# Mutating a nanobody against malonate decarboxylase acyl carrier protein

A phenylalanine on a β-strand, with a second aromatic ring and a glutamate-bearing helix nearby, marks this site on the target, the malonate decarboxylase acyl carrier protein of Acinetobacter. The binder is a 123-residue nanobody. Every structure and binding effect described here is computed, not measured.

Target sequence: MEILKFEFAAGSRPTKKALVGCVGSGDLEILMQPSQTEKMSIHVVTSVDGSSKRWENLFERMFSEQELPAVHIDIHDFGATPGVVRLRLEQAFEEVNGG

Starting binder: QLQLVESGGGLVQPGGSLRLSCEASGFTISTNNMGWYRQAPGKQRELVAHINKGGNPLYADSVKGRFTISRDNAKNTVYLQMNSLRPEDTAIYYCAKTRNFVFVEGGNPDGYWGKGTPVTVSS

The two are predicted to dock like this:
Amino acid sequence: MEILKFEFAAGSRPTKKALVGCVGSGDLEILMQPSQTEKMSIHVVTSVDGSSKRWENLFERMFSEQELPAVHIDIHDFGATPGVVRLRLEQAFEEVNGG
Amino acid sequence: QLQLVESGGGLVQPGGSLRLSCEASGFTISTNNMGWYRQAPGKQRELVAHINKGGNPLYADSVKGRFTISRDNAKNTVYLQMNSLRPEDTAIYYCAKTRNFVFVEGGNPDGYWGKGTPVTVSS
């Protein structure tokens, strides 16, 4: 089990929280909540050893846009594919923005 | 050939100010993520400040409110304004071309680094 942390410069802070996904094989749980700082921070706990480069590449591509929300994202991963990770993150972003 | 040349370091008293400069050549800073890192003797290199290609800054908690990262796209130069300097700010300061995030646990960010400019804060 590995722990990874990422921080990005961020813009506006949303007002809502989101909890998506589930703790199970091939899925992940994401808690997304307004940040108390002006950063987007991600804390990943993953059951897949040696996966740091995969997370780095996914986040670099997914968050290449110039404006990110000021949220803290807690991820507990149990072997989700990059597609599942993206889906759950998009779901969480939609929920914190009222959708 | 990519080059990053830091300047503006030196000896300063506690409470003083310095402005570091990083002139880039071989690439355009306005379309890249840039940062300042520092390394004190016997310690690991640590993030000081980051500016993404959209111009949004990010600061280490230890320098927030005291340091300001900025850039001058016409001069292809990144700056670090350091105010209210403390002895614990003593380090070699490095300019870097970085990714859009900082990675503080589990790995070091890939990047292109300058040679550094020393800053000493001492009475």

Numbering runs sequentially along each chain and follows no antibody scheme. Target residues are labelled as such; all others are the binder's. Each variant is compared with its parent, the best design so far.

## F103R

F103, in CDR3, rests against target F6 and E56. Does F103R leave predicted binding unchanged?

Result: No, predicted binding goes up sharply. R103 keeps the contact with target F6 and forms a salt bridge to target E56. Arginine probably suits this spot because its long stem can lie along a ring while its tip pairs with an acid. This variant becomes the parent.

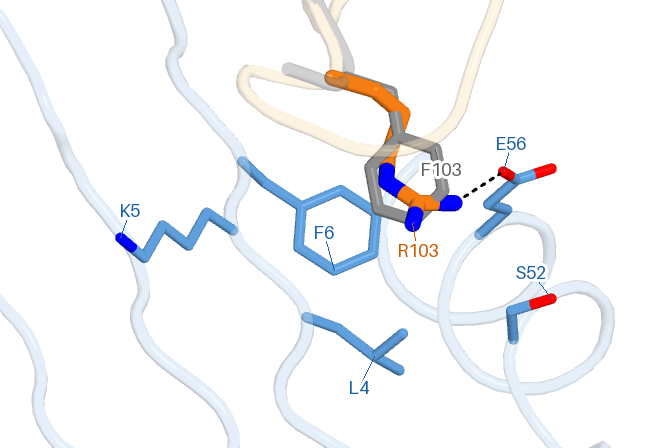
F103R beside target F6 and E56, with the old side chain gray, the new one orange and target residues blue. Here and below, any dashes link polar atoms that lie close in one sampled model; only those that persist from model to model count as bonds in the text.

## L58R and Y59K

In CDR2, L58 lies against target E7, A9 and K39, while Y59 grazes that lysine. Is predicted binding gained or reduced with L58R and Y59K?

Result: Greatly reduced, so the parent stays. The model cannot place the binder reliably. Two new positive charges near target K39 may be repelled.

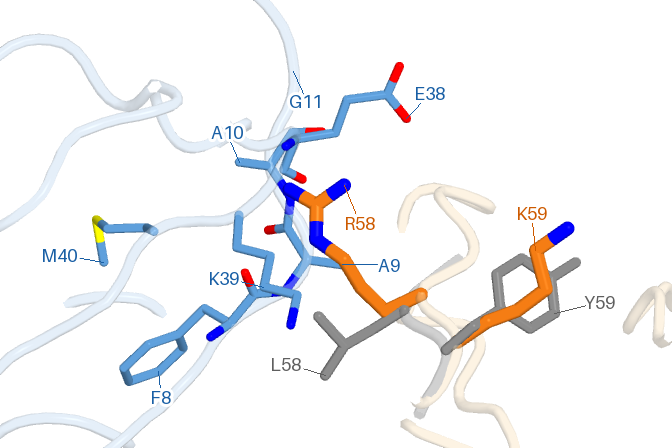
L58R and Y59K near target F8, A9 and K39.

## H50F and R99L

H50, in CDR2, brushes target A9. R99, in CDR3, forms salt bridges to target E56 and E60 and a hydrogen bond to target N57. Briefly: what do H50F and R99L do to predicted binding?

Result: They impair it severely and are dropped. F50 still only brushes target A9. L99 keeps just a contact with target E60, and N100 loses its hydrogen bond to that residue's backbone. Removing a positive charge beside the acids may hurt, but either mutation could be responsible.

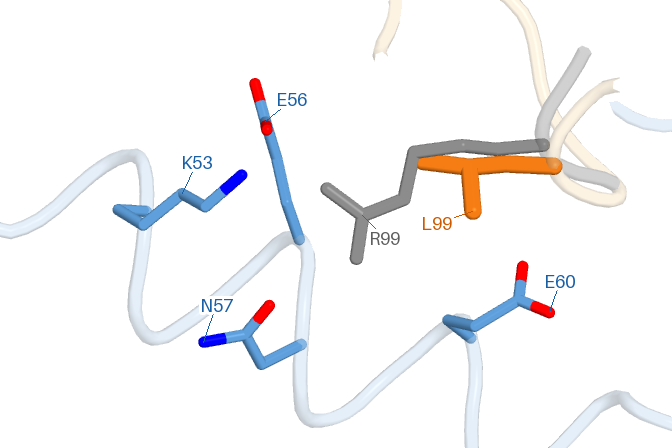
R99L beside target E56, N57 and E60.

## H50V

H50 makes only glancing contact with target A9. Is H50V expected to increase affinity for the target?

Result: No; a large decrease is expected, and histidine stays. No dependable binding arrangement emerges. So faint a contact does not explain the loss; H50 may instead support the binder's own loops.

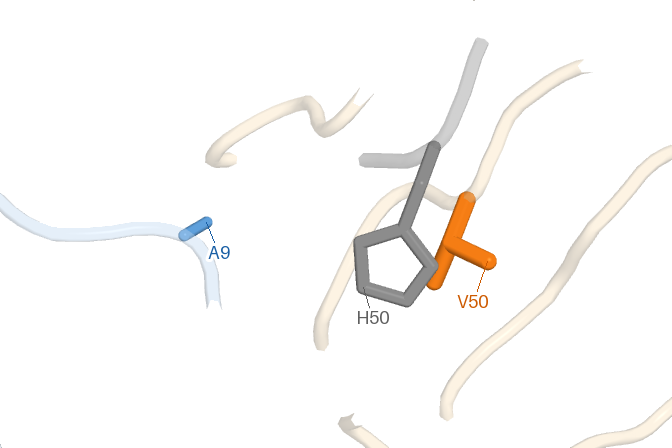
H50V near target A9.

## N56M and N100A

N56, in CDR2, skims target A9, A10 and E67. N100, in CDR3, contacts target F8 and E60 and hydrogen-bonds to the backbone of target E60 and F63. Would ordering N56M with N100A give a better predicted binder?

Result: Yes, a better one in the model, and both carry forward. M56 remains peripheral. A100 nestles against target F8 and S64, its backbone hydrogen-bonding to target E60, while R99 loses its salt bridge to target E56. A small side chain may fit better here, though neither mutation is tested alone.

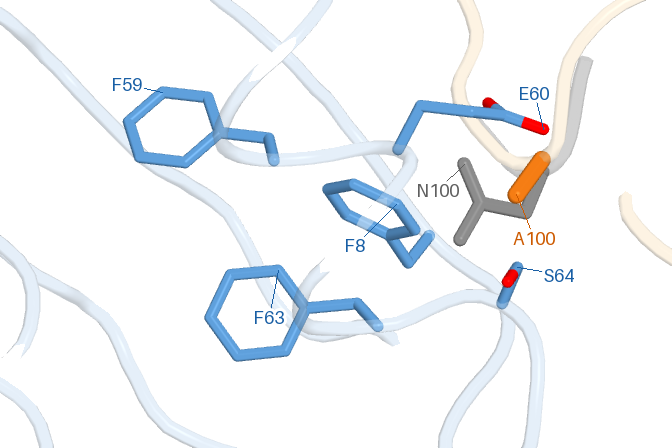
N100A among target F8, E60 and S64.

## K53N and L58D

In CDR2, binder K53 forms a salt bridge to target E65, and L58 covers target E7, F8 and A9. In the computational model, do K53N and L58D tighten or loosen the complex?

Result: They loosen it greatly, and the parent stands. The binder's placement becomes uncertain. Plausible causes are the lost charge pair and an acid replacing a hydrophobic group near target E7.

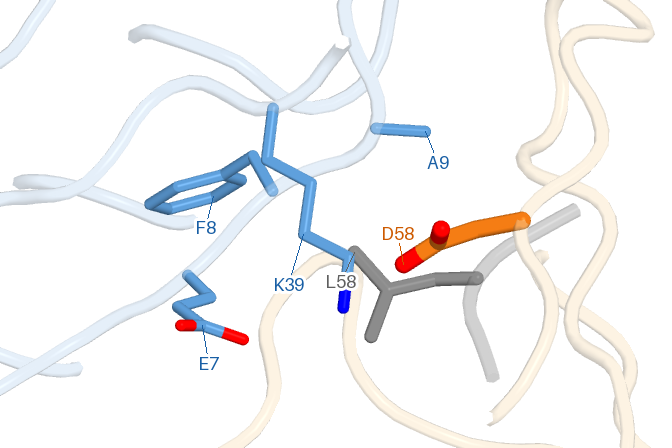
L58D beside target E7, F8, A9 and K39.

## R99K

R99 hydrogen-bonds to target N57 and forms a salt bridge to target E60. Does R99K leave predicted binding unchanged?

Result: Yes, about unchanged, so the parent keeps arginine. K99 touches target E60 but makes neither polar link, while F101 gains contact and a backbone hydrogen bond with that glutamate. These gains may compensate, or a nearby positive charge may be enough.

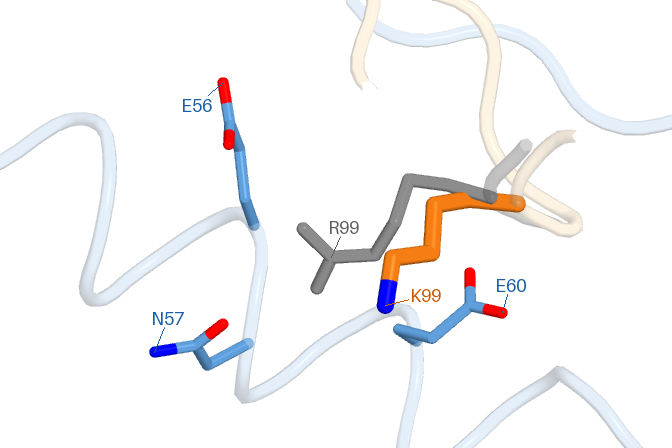
R99K beside target E56, N57 and E60.

## N33K and L58F

N33, in CDR1, just reaches target E60, and L58 sits on target E7, F8 and A9. Is predicted binding gained or reduced with N33K and L58F?

Result: Much reduced, and neither is kept. With no trustworthy model of the complex, the cause is unclear, though either larger side chain could crowd the interface.

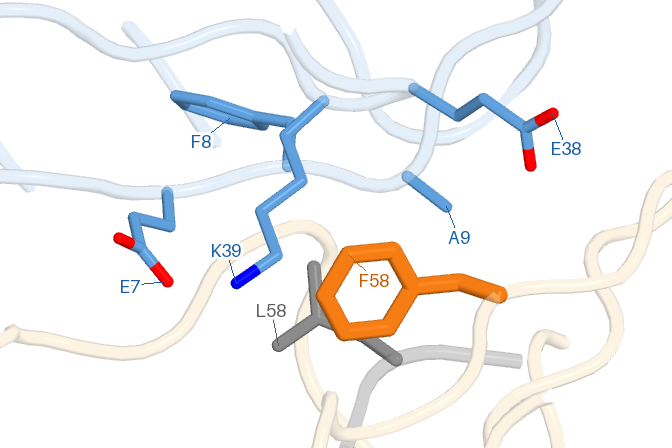
L58F near target E7, F8, A9 and K39.

## P57Q and L58F

P57, in CDR2, lightly touches target A9, next to L58 on target E7, F8 and A9. Briefly: what do P57Q and L58F do to predicted binding?

Result: They impair it badly, and the parent remains. Q57 stays marginal, while F58 meets target A9 and K39 but leaves target E7 and F8. R103 loses target F6 and E56, and V104 loses its backbone bond to target K5. The ring may shift the binder; both L58F variants fare poorly, but neither isolates it.

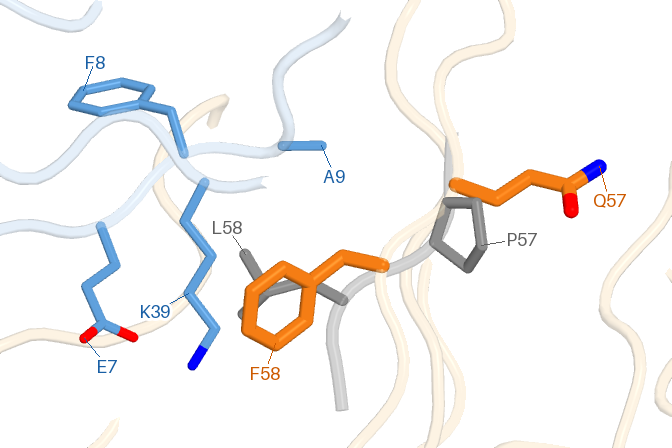
L58F and P57Q beside target E7, F8, A9 and K39.

## R99Q and F101R

In CDR3, R99 engages target N57 and E60, and F101 fits against target F6, F8 and E56. Are R99Q and F101R expected to increase affinity?

Result: No; a steep decrease is expected, and both are dropped. The model finds no convincing placement. A charge beside two target rings is probably costly, and neutralizing position 99 may add to the cost.

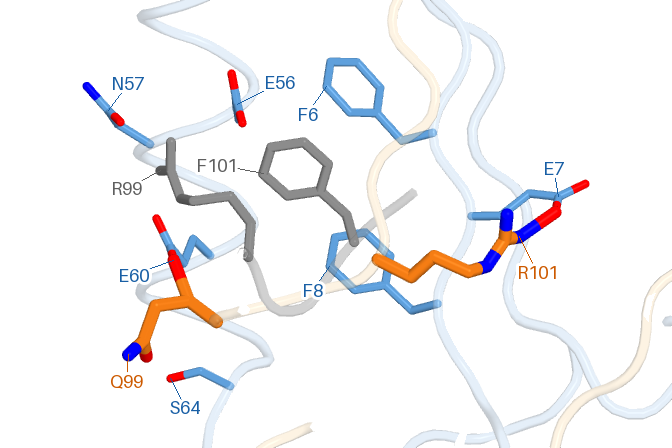
F101R and R99Q among target F6, F8, E56, N57 and E60.

## M56N and F101Y

M56 skims target A9, A10 and G11, while F101 contacts target F6, F8 and E56. Would ordering M56N with F101Y give a better predicted binder?

Result: No, a far worse one in the model, so the parent stays. N56 settles against target A9 and A10. Y101 keeps the ring's contacts and adds a hydrogen bond to target E56. These contacts do not explain the loss, although partly burying a hydroxyl could carry a penalty.

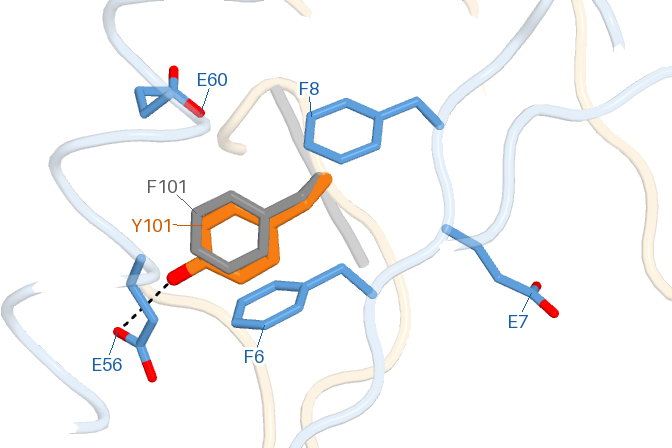
F101Y beside target F6, F8 and E56.

## K53Y and V104E

Binder K53 pairs with target E65. V104, in CDR3, touches target K5 and E7 and bonds backbone to backbone with the lysine. In the computational model, do K53Y and V104E tighten or loosen the complex?

Result: They loosen it considerably and are not kept. Y53 touches target E65 without a salt bridge. E104 retains the backbone bond but brings its charge close to target E7. Lost attraction and new repulsion may both contribute.

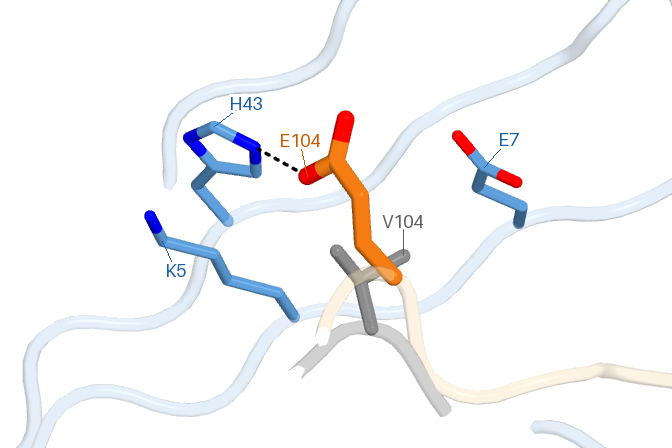
V104E near target K5, E7 and H43.

## R103H

R103 lies along target F6 and forms a salt bridge to target E56. Does R103H leave predicted binding unchanged?

Result: No, predicted binding goes down, and arginine stays. H103 touches both target residues, but a hydrogen bond replaces the salt bridge. Since phenylalanine and the mostly neutral histidine both trail arginine, positive charge probably matters here.

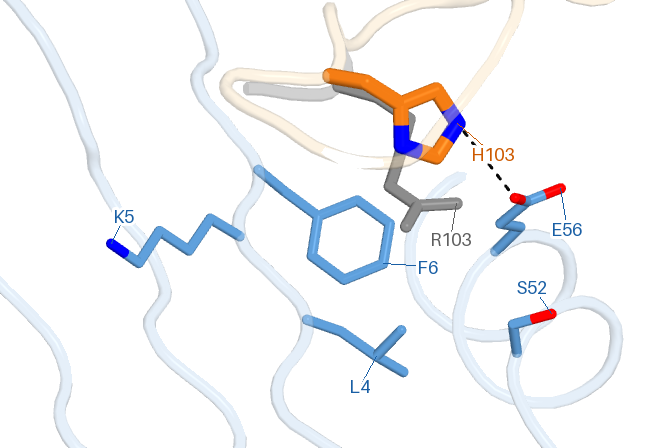
R103H beside target F6 and E56.

## G54R and G111A

Neither G54 in CDR2 nor G111 in CDR3 has a lasting contact with the target. Is predicted binding gained or reduced with G54R and G111A?

Result: Gained, and this variant becomes the parent. R54 reaches target loop residues Q66 and E67, forming a salt bridge to the latter. That charge pair is a plausible cause, though A111, still without a steady contact, could help by stiffening CDR3.

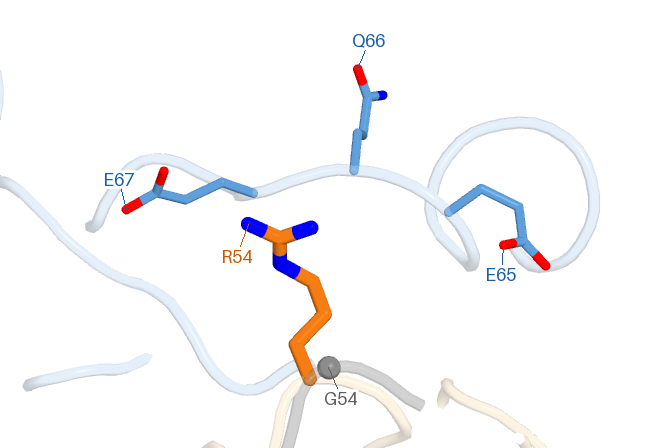
G54R beside target E65, Q66 and E67.

## P57L and E105W

P57 grazes target A9, and E105, in CDR3, grazes target K5. Briefly: what do P57L and E105W do to predicted binding?

Result: They impair it strongly and are dropped. L57 remains marginal, while W105 lies against target I3 and K5. The added contact does not account for the loss; removing proline might disturb the shape of CDR2.

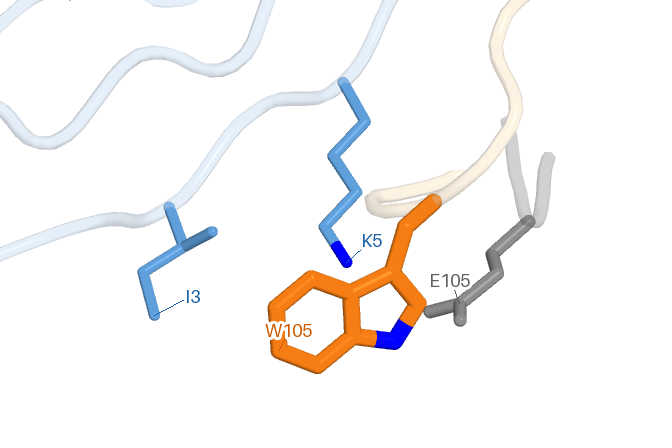
E105W beside target I3 and K5.

## R99N and F101I

In this parent, R99 hydrogen-bonds to target N57 and touches target E60. F101 contacts target F6, F8, E56 and E60. Are R99N and F101I expected to increase affinity?

Result: No; a decrease is expected, and the parent stands. N99 loses the bond to target N57, while I101 still meets both target rings and also reaches target F59. Isoleucine may partly stand in for phenylalanine, but its effect cannot be separated from the lost charge at 99.

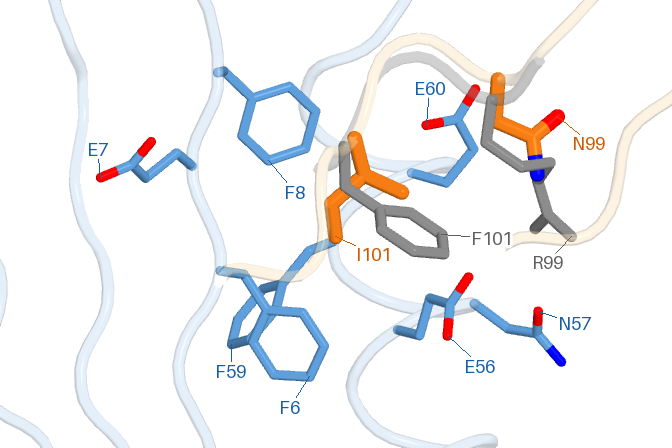
F101I and R99N among target F6, F8, N57, F59 and E60.

## V102I and P109G

In CDR3, V102 pairs its backbone with that of target E7, and P109 has no steady target partner. Would ordering V102I with P109G give a better predicted binder?

Result: No, a worse one in the model, so neither is kept. I102 preserves the backbone bond, and G109 gains no partner. The contacts offer no explanation, though glycine may make the loop too flexible.

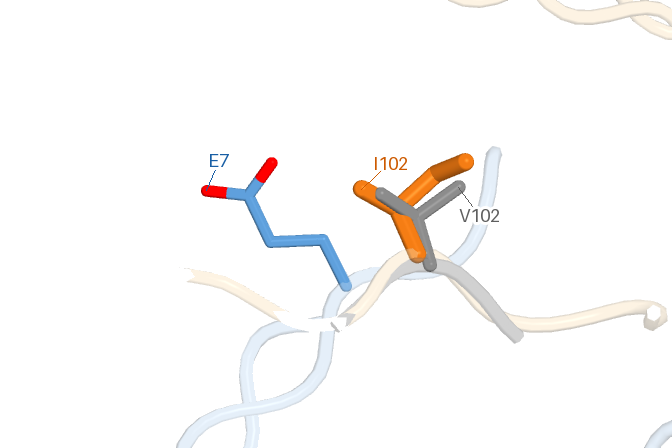
V102I beside target E7.

## P57L and F101K

P57 brushes target A9, while F101 sits among target F6, F8, E56 and E60. In the computational model, do P57L and F101K tighten or loosen the complex?

Result: They loosen it greatly, and the parent remains. The binder has no reliable placement. Like arginine, lysine may suit the aromatic patch poorly despite the nearby acids, but both variants containing P57L also fare badly.

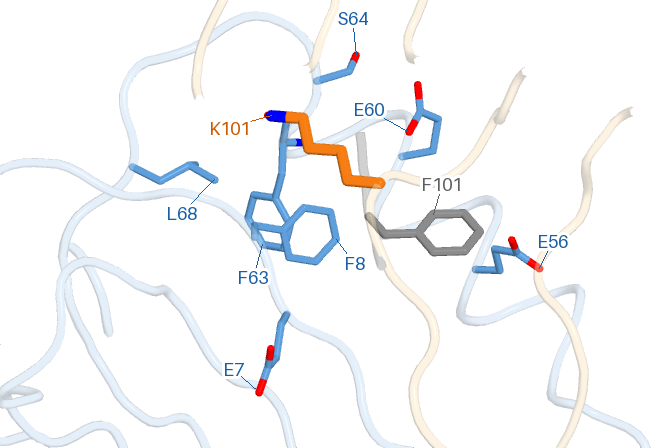
F101K among target F8, E56 and E60.

## M56N and E105D

M56 lightly touches target A9 and A10, and E105 just reaches target K5. Do M56N and E105D leave predicted binding unchanged?

Result: No, predicted binding goes up, and both are kept. N56 only grazes target A9. D105 contacts target L4 and K5 and hydrogen-bonds to the lysine's backbone, while V102 gains contact with target E7. The shorter acid may fit the strand better, although no variant isolates it.

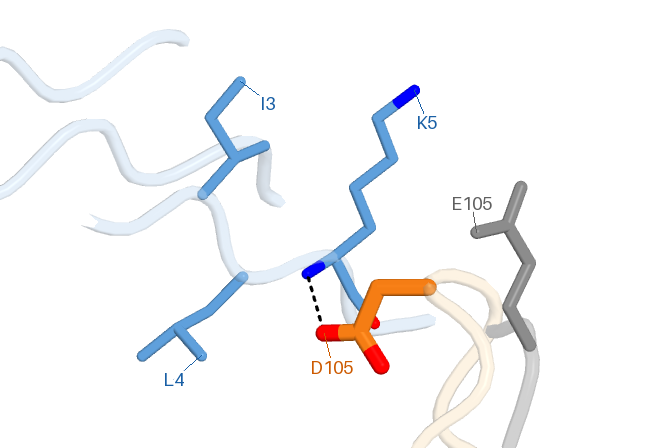
E105D beside target I3, L4 and K5.

## The overall design and what the target wants

The M56N and E105D variant is the best overall, with a confidently modelled interface and far better predicted binding than the start. It differs from the start by G54R, N100A, F103R, E105D and G111A.

Final binder: QLQLVESGGGLVQPGGSLRLSCEASGFTISTNNMGWYRQAPGKQRELVAHINKRGNPLYADSVKGRFTISRDNAKNTVYLQMNSLRPEDTAIYYCAKTRAFVRVDGGNPDAYWGKGTPVTVSS

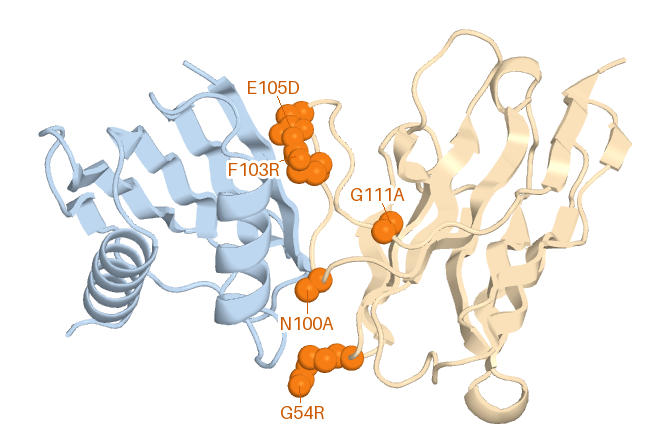
The whole final complex, with the target pale blue, the binder pale orange and side chains that differ from the start as orange spheres.

The predictions favor a CDR3 that runs along the target strand, with V102 and V104 making backbone bonds to target E7 and K5. The clearest side-chain preference is arginine at 103, paired with target E56. Paired mutations suggest a small residue at 100, phenylalanine at 101 against target F6 and F8, and a short acid at 105. Either arginine or lysine serves at 99, near target E60, and the unmutated D110 pairs with target K53.

In CDR2, the predictions favor histidine at 50, leucine at 58 against target F8 and A9, and positive side chains at 53 and 54 facing target E65 and E67.

They disfavor charge or a hydroxyl at 101, charge or a ring at 58, an acid at 104, neutral residues at 53 or 99, and replacing the prolines at 57 and 109. Each of these cautions rests on paired mutations, so the individual effects remain uncertain.